# Shaping a minibinder for a bacterial response regulator domain

A lone tyrosine stands on a helix of the target site, among aliphatic side chains and several basic ones. The target is a bacterial response regulatory domain-containing protein, and the binder is a helical miniprotein of 84 residues. Every structure and outcome described here is computed rather than measured.

Target sequence: MAKKILVMDDDPTIVDYLVDLFKDNGYETCFAYNATEGFEALKNEKPDLITLDLDMPEVAGPLFYIRYTKIEEFKNIPVIVISGLHVPHRSIKKVVAALEKPIDREELLGIVRNTIGEGSSD

Starting binder sequence: MRILTREELAEELLRIGKTSNSMEEIYYRMLALLPRAPWFLKAIVSAAIIVADNEDMENPDASKEEREAFIEELVRYVREAKEQ

The predicted pose of the binder on its target:
């Protein structure tokens, strides 16, 4: 059964790119443009990994992180953090990776494979 | 709501470090401050909120010294960040 990735970013161009990248590599996908949609996706889609954009407007990124990691059902879902403006100043213990934009596709896919396994070859 | 300058943000962060009684209080106060951060500093503050939340989950009894050290390090990043 294919693993499912939730892509969170307010930019539909980035969402489309990541969704296509993951699908082409054998993962199922869902997406959200904001924290509210993200929680709906968590409940409805039950993803195995989250990619989380810190550049989303207002407090959406960090608020989503704070809330989901406190919910027993979801708290163990691994997250990859993506940012276009600045490198985080240190390792974030519950985050499996922090990546800068522009996204290096081979680096991202490598981390995903190491975290939730290979995509479905079929 | 007015966007803070870099130094105003640094001063607010230092005050949060000095006057908060837990890392939980710190990251919620930083979350409330985030909309007022200059655009080129928002990602730094966002990452720091995530780090503070994780540190609180790992060490909910962080000392005042540990909390202030966290904020002092964040302030260094804020003061050194390049706008471009």
């Amino acid at each position: 059964m294919a693993k499912k990735i939730l892509v969170m970013d307010d930019d539909p161009t980035i969402v489309d790119y990541l969704v296509d990248l993951f699908k082409d590599n054998g993962y199922e996908t869902c997406f959200a443009y904001n924290a509210t949609e993200g929680f709906e996706a968590l409940k409805n889609e039950k993803p195995d990994l989250i990619t989380l954009d810190l550049d989303m407007p207002e407090v959406a990124g960090p608020l989503f992180y704070i809330r989901y990691t406190k919910i027993e059902e979801f708290k163990n879902i691994p997250v990859i953090v993506i940012s276009g403006l600045h490198v985080p100043h240190r390792s974030i213990k519950k985050v499996v990776a922090a990546l800068e934009k522009p996204i290096d596709r081979e680096e991202l896919l490598g981390i995903v494979r190491n975290t939730i396994g290979e995509g479905s070859s079929d | 709501m007015r966007i803070l300058t870099r130094e105003e943000l640094a001063e607010e962060l230092l005050r949060i470090g000095k006057t908060s009684n837990s890392m939980e209080e710190i990251y919620y106060r930083m979350l409330a401050l985030l909309p007022r951060a200059p655009w080129f500093l928002k990602a730094i503050v966002s990452a720091a909120i995530i780090v503070a939340d994780n540190e609180d989950m790992e060490n909910p009894d962080a000392s005042k010294e540990e909390r202030e050290a966290f904020i002092e390090e964040l302030v260094r990043y804020v003061r050194e960040a390049k706008e471009q």

Each step makes one replacement in the binder and compares the result with the best design so far.

## The central helix and its neighbours

Problem: Imagine the starting design with aspartate 53 changed to glutamate. How would its affinity compare?

Solution: Predicted affinity is far lower. On helix 3, Asp53 lies against the target's Ile66 and forms a salt bridge with its Lys70. The glutamate variant cannot be placed reliably on the target. Since the charge is unchanged, the extra length may be the trouble.

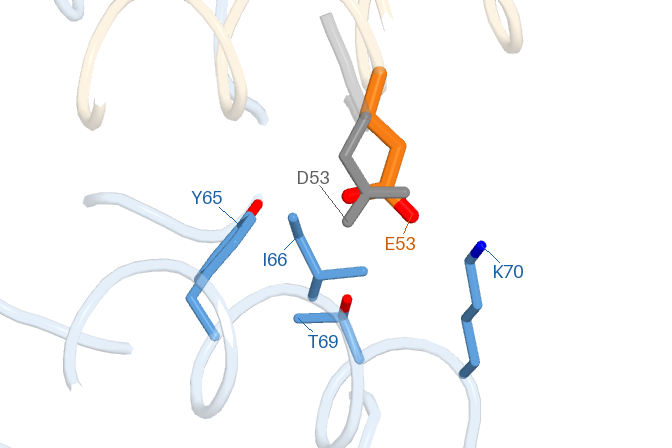
Aspartate 53 (gray) to glutamate (orange), with target Tyr65, Ile66, Thr69 and Lys70 in blue. Dashes in these pictures mark polar contacts in a single prediction; a bond that most other predictions lack is treated as absent in the text.

Problem: Does alanine 47 to leucine reduce binding?

Solution: No, predicted binding increases, and Leu47 is carried forward. This helix 3 alanine only grazes target Leu54, Pro88 and Ile92, whereas leucine settles against target Val87. The larger hydrophobic side chain probably fills space that alanine leaves empty.

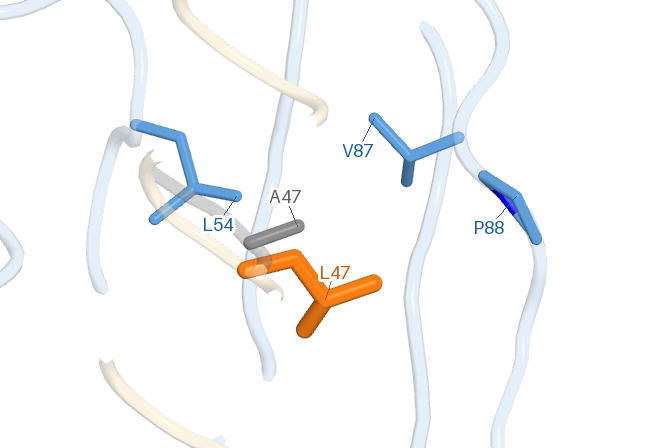
Alanine 47 to leucine, with target Leu54, Val87 and Pro88.

Problem: How does leucine 31 to tyrosine affect the favourability of binding?

Solution: It drops sharply in the prediction. From helix 2, Leu31 nestles among target Val59, Pro62 and Leu63. With tyrosine, no dependable complex emerges, which suggests that this nonpolar patch cannot accommodate a rigid, hydroxyl-tipped ring.

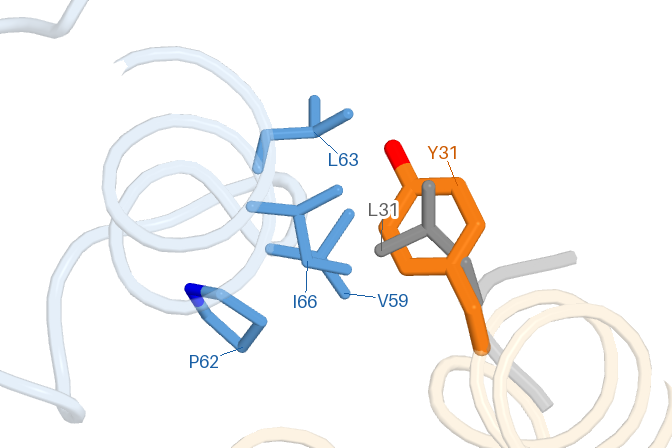
Leucine 31 to tyrosine, with target Val59, Pro62, Leu63 and Ile66.

Problem: Does leucine 74 to tryptophan make the binder stick better?

Solution: Yes, modelled binding improves greatly, and Trp74 is kept. Leu74, on helix 4, has no lasting contact with the target, but tryptophan reaches target Pro88. The binder's Leu47 shifts from target Val87 to Pro88, and its Ala43 and Ile44 meet target Leu85 and His86, although its Leu34 leaves target Pro62. Aromatic rings stack well on proline, and this one may help seat the whole loop.

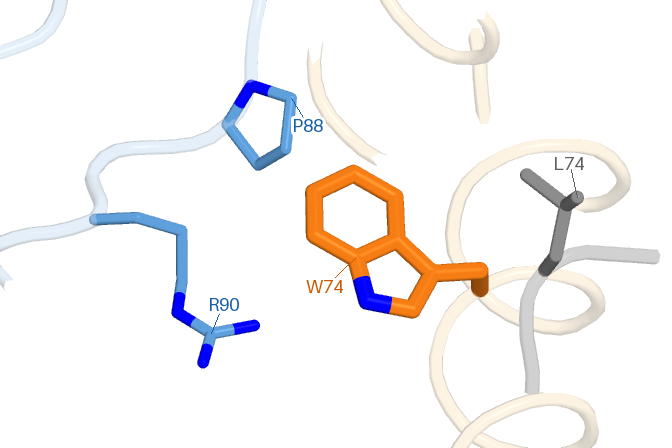
Leucine 74 to tryptophan, with target Pro88 and Arg90.

Problem: Where does the isoleucine 49 to glutamate variant stand against the best design so far?

Solution: Far behind in predicted binding. Ile49, on helix 3, covers target Pro62 and Ile66, and the variant has no convincing bound arrangement. Burying a charge against those nonpolar residues is the likely cost.

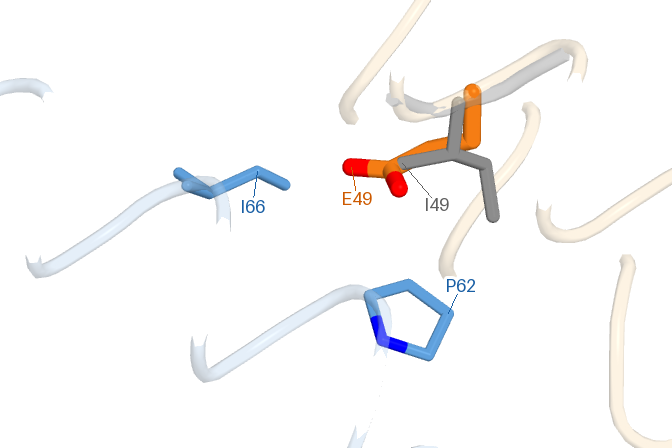
Isoleucine 49 to glutamate, with target Pro62 and Ile66.

Problem: With glutamate 73 to aspartate, is binding tightened or loosened?

Solution: Seemingly neither, as computed. On helix 4, Glu73 forms a salt bridge with target Arg90, while the shorter aspartate holds no steady contact. The bridge apparently contributes little.

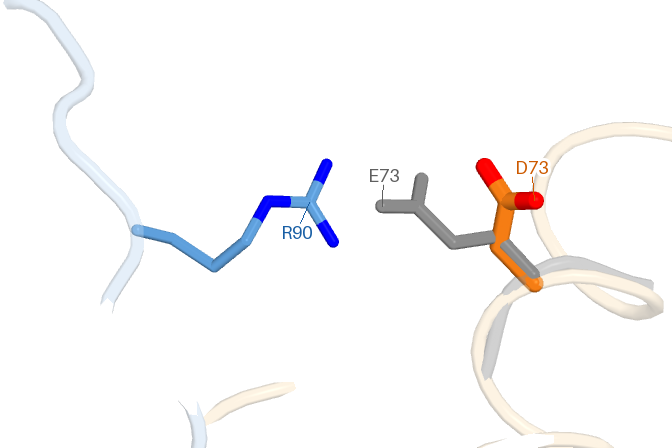
Glutamate 73 to aspartate, with target Arg90.

Problem: Suppose the only difference is serine 46 to phenylalanine. How does affinity compare?

Solution: It is predicted to be much lower. Ser46, on helix 3, fits against target Leu54 and Pro62. Phenylalanine also reaches target Leu52 and Gly61, but the binder's Ile44, Ile50 and Met57 lose target His86, Pro62 and Thr69, respectively. The ring seems to prop the helix away from the surface.

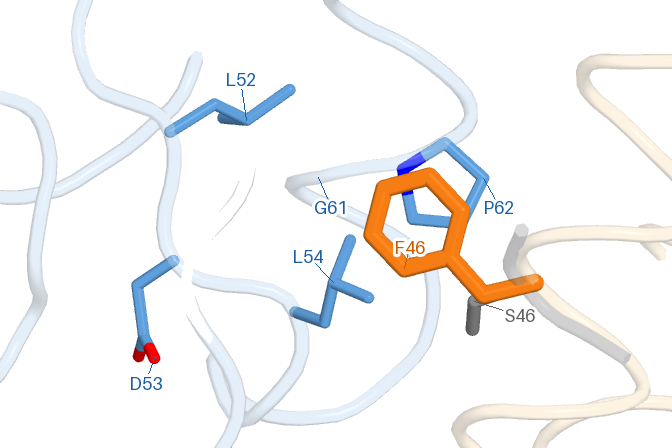
Serine 46 to phenylalanine, with target Leu52, Asp53, Leu54, Gly61 and Pro62.

Problem: Does glutamate 73 to arginine weaken binding?

Solution: No, predicted binding holds. The salt bridge gives way to a positive charge close to target Arg90. Perhaps water and side-chain flexibility soften the repulsion.

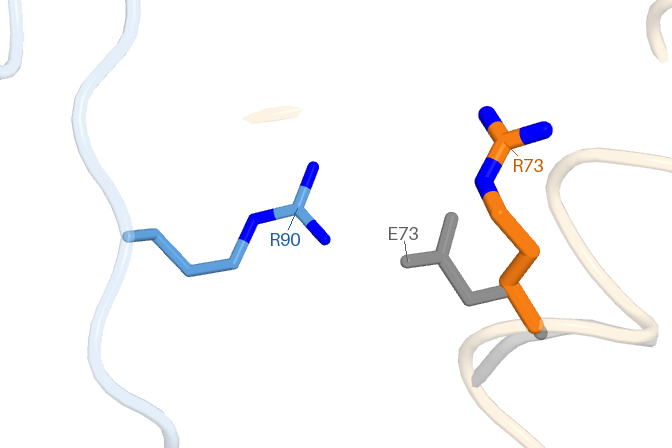
Glutamate 73 to arginine, with target Arg90.

Problem: What does aspartate 53 to valine do to the favourability of binding?

Solution: It goes up in the prediction, and Val53 is retained. Valine keeps aspartate's packing against target Tyr65 and Ile66 but gives up a hydrogen bond to target Thr69 and the bridge to Lys70. The binder's Glu24 takes over that bridge, and its Leu31 and Asn54 gain packing against target Ile66 and Tyr65, while its Met57 leaves Thr69. Taken with the glutamate result, this suggests a spot suited to a compact, preferably nonpolar side chain.

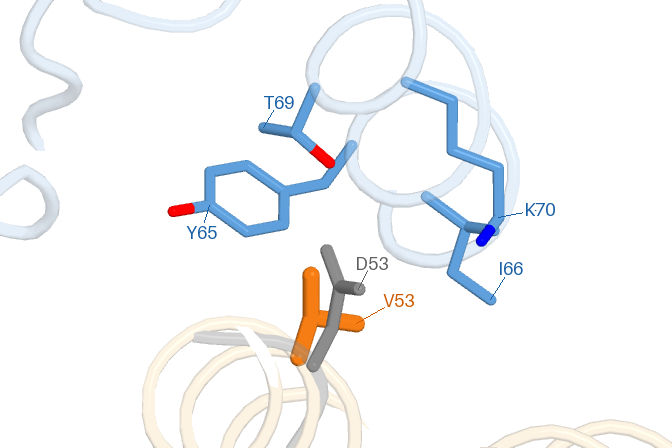
Aspartate 53 to valine, with target Tyr65, Ile66, Thr69 and Lys70.

Problem: Does leucine 47 to proline give the binder a better grip?

Solution: No, modelled binding worsens. Leucine touches target Pro88 and Ala98, whereas proline meets target Leu54 and Val87. Despite new contacts elsewhere, the binder's Ser46 and Ile50 both lose target Pro62, and its Glu73 loses the bridge to target Arg90. Proline lacks a backbone amide hydrogen and probably distorts helix 3.

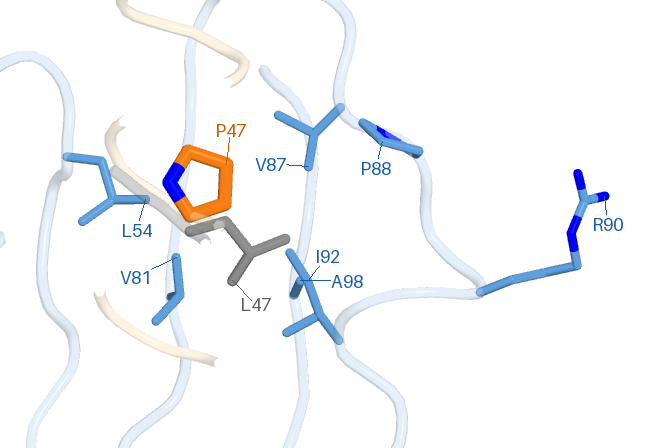
Leucine 47 to proline, with target residues including Leu54, Val87, Pro88 and Ala98.

## The edges of the interface

Problem: Where does methionine 57 to glutamate place the binder?

Solution: Level with the best design so far in predicted binding, so Met57 stays. This helix 3 methionine rests along target Lys75 and Lys94, while glutamate forms a salt bridge with Lys94. The charge pair appears to repay the lost packing and no more.

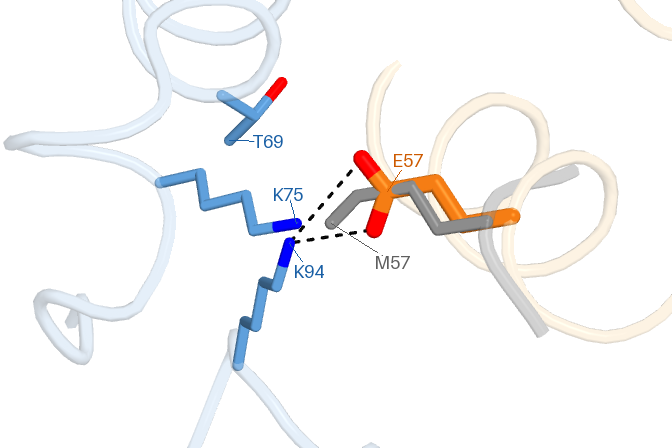
Methionine 57 to glutamate, with target Thr69, Lys75 and Lys94.

Problem: Does tryptophan 39 to phenylalanine tighten or loosen binding?

Solution: Neither, by the look of the prediction. Both rings lean on target Leu85 from helix 3, and the binder's Tyr28 picks up target Lys70. The smaller aromatic seems sufficient here.

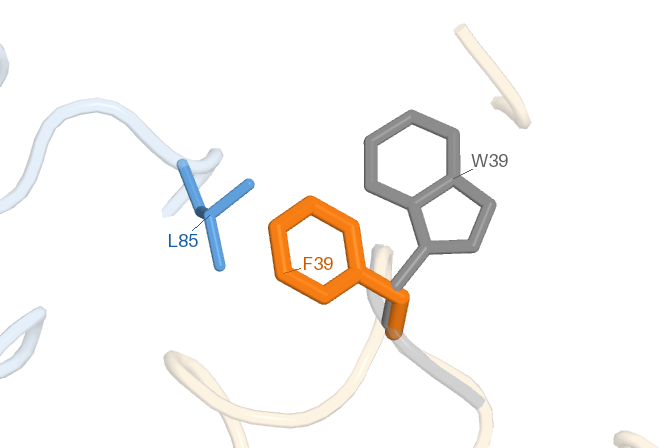
Tryptophan 39 to phenylalanine, with target Leu85.

Problem: Picture the best design so far with glutamate 73 changed to lysine. How would affinity compare?

Solution: Expected affinity is roughly unchanged. Lysine trades the salt bridge for a like charge near target Arg90. With aspartate and arginine also tolerated, charge at this position seems to matter little.

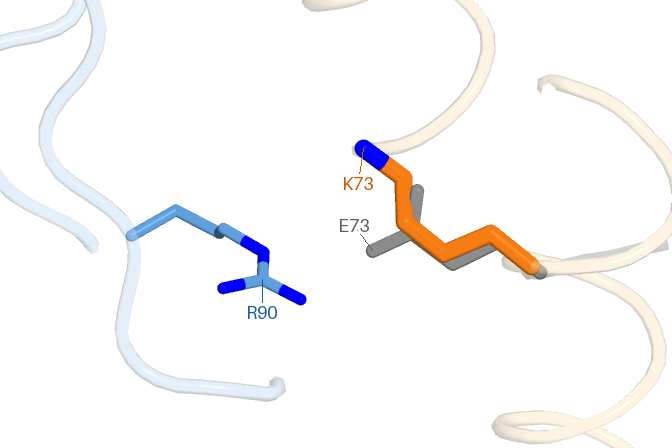
Glutamate 73 to lysine, with target Arg90.

Problem: Does glutamate 80 to lysine reduce binding?

Solution: No, computed binding holds. Neither side chain makes a persistent contact with the target from this helix 4 position, which probably explains why the charge can be reversed.

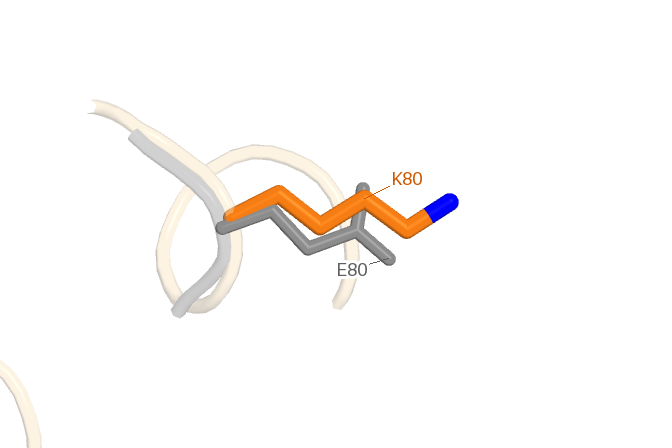
Glutamate 80 to lysine, with no target residue near enough to be drawn.

## The contact face of helix 3

Problem: How is the favourability of binding affected by serine 46 to isoleucine?

Solution: It is predicted to go down. Isoleucine touches target Leu54 and Pro62 just as serine does. The binder's Met57 gains target Thr69, but its Leu31 loses target Ile66 and its Ile50 loses Pro62. As with phenylalanine, added bulk seems to disturb the neighbouring packing.

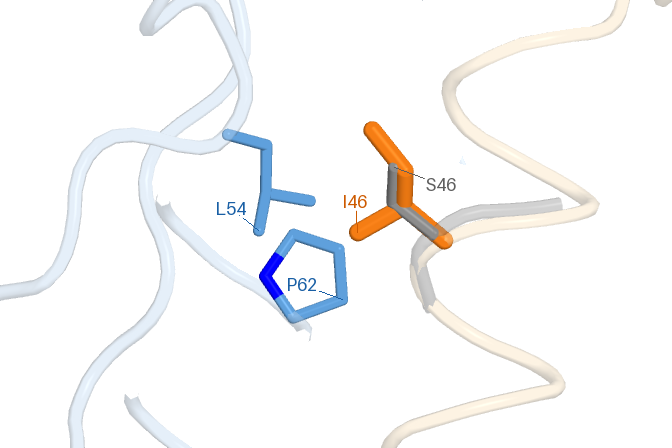
Serine 46 to isoleucine, with target Leu54 and Pro62.

Problem: Does asparagine 54 to leucine help the binder stick?

Solution: No, predicted binding stays about where it is. Asn54 hydrogen-bonds to target Tyr65 and lies against both it and target Ile92. Leucine turns instead to target Val95 and Val96, and nearby binder residues swap partners too. The gains and losses plausibly cancel.

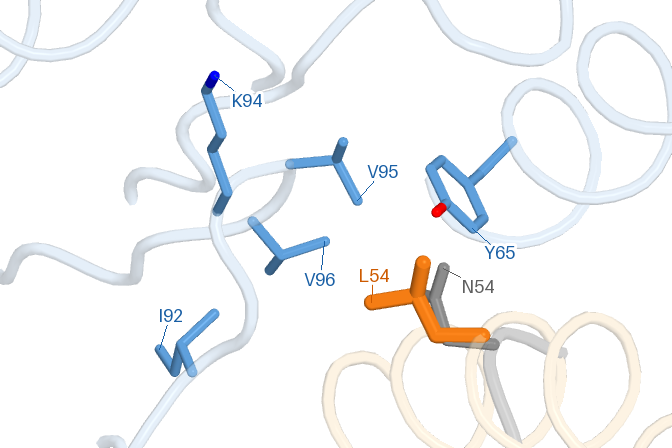
Asparagine 54 to leucine, with target Tyr65, Ile92, Lys94, Val95 and Val96.

## Helix 2 and the rim

Problem: Where does the proline 35 to tyrosine variant stand?

Solution: Level with the best design so far in modelled binding. Pro35, on helix 2, touches target Val59. Tyrosine keeps that contact and adds target Glu58, but resting against this charged loop residue apparently brings little.

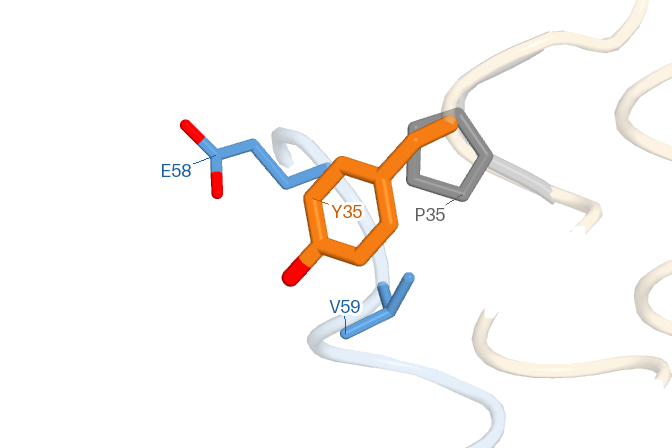
Proline 35 to tyrosine, with target Glu58 and Val59.

Problem: With tyrosine 27 to valine, is binding tighter or looser?

Solution: Seemingly neither, in the prediction. Valine preserves this helix 2 position's contact with target Ile66 but cannot hydrogen-bond to target Lys70, and the binder's Leu31 slips off target Leu63. The hydrogen bond looks dispensable.

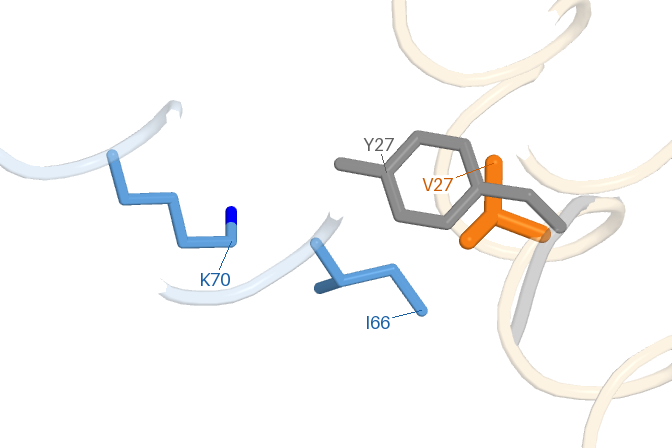
Tyrosine 27 to valine, with target Ile66 and Lys70.

Problem: Imagine changing only glutamate 58 to aspartate. How would affinity compare?

Solution: Predicted affinity is comparable. Both acids touch target Lys93 from helix 3. Aspartate adds a salt bridge to it, and the binder's Met57 meets target Thr69. The contacts alone do not explain why these additions bring no gain.

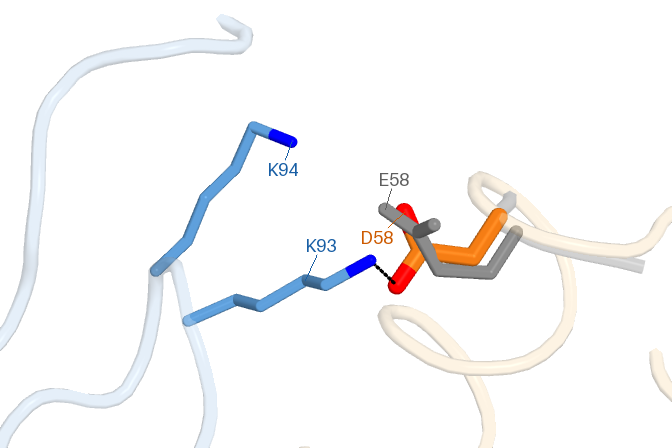
Glutamate 58 to aspartate, with target Lys93 and Lys94.

## The whole interface

The best design overall carries three replacements: alanine 47 to leucine, aspartate 53 to valine and leucine 74 to tryptophan. It is predicted to bind far better than the starting design, and its interface is modelled with confidence.

Final binder sequence: MRILTREELAEELLRIGKTSNSMEEIYYRMLALLPRAPWFLKAIVSLAIIVAVNEDMENPDASKEEREAFIEEWVRYVREAKEQ

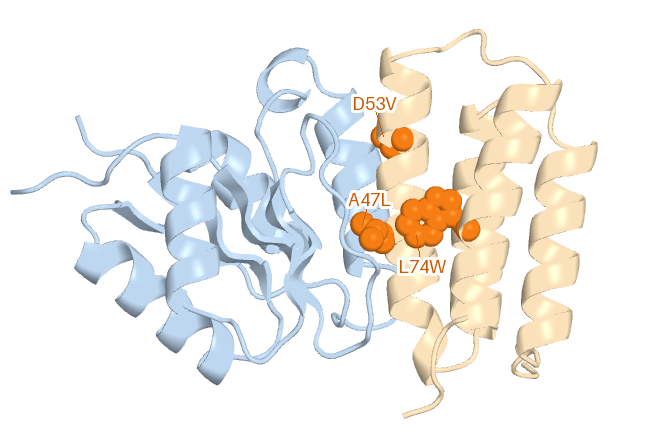
The final complex, with the target in pale blue, the binder in pale orange and the side chains that differ from the start as orange spheres.

The predictions favour a binder that covers two largely nonpolar areas. On the target's Val59, Pro62, Leu63, Tyr65 and Ile66, they favour aliphatic binder side chains: leucine at 31, isoleucine at 49 and a compact valine at 53, with a small residue such as serine at 46. On the target loop around Pro88, they favour leucine at binder position 47 and the broad ring of tryptophan at 74.

The edges are more forgiving. The replacements tried at binder positions 27, 35, 39, 54, 57, 58, 73 and 80 leave predicted binding about the same, even when they make or break a salt bridge. What the predictions advise avoiding lies in the middle of the binder's contact face: bulk at 46, tyrosine at 31, glutamate at 49 or 53, and proline at 47.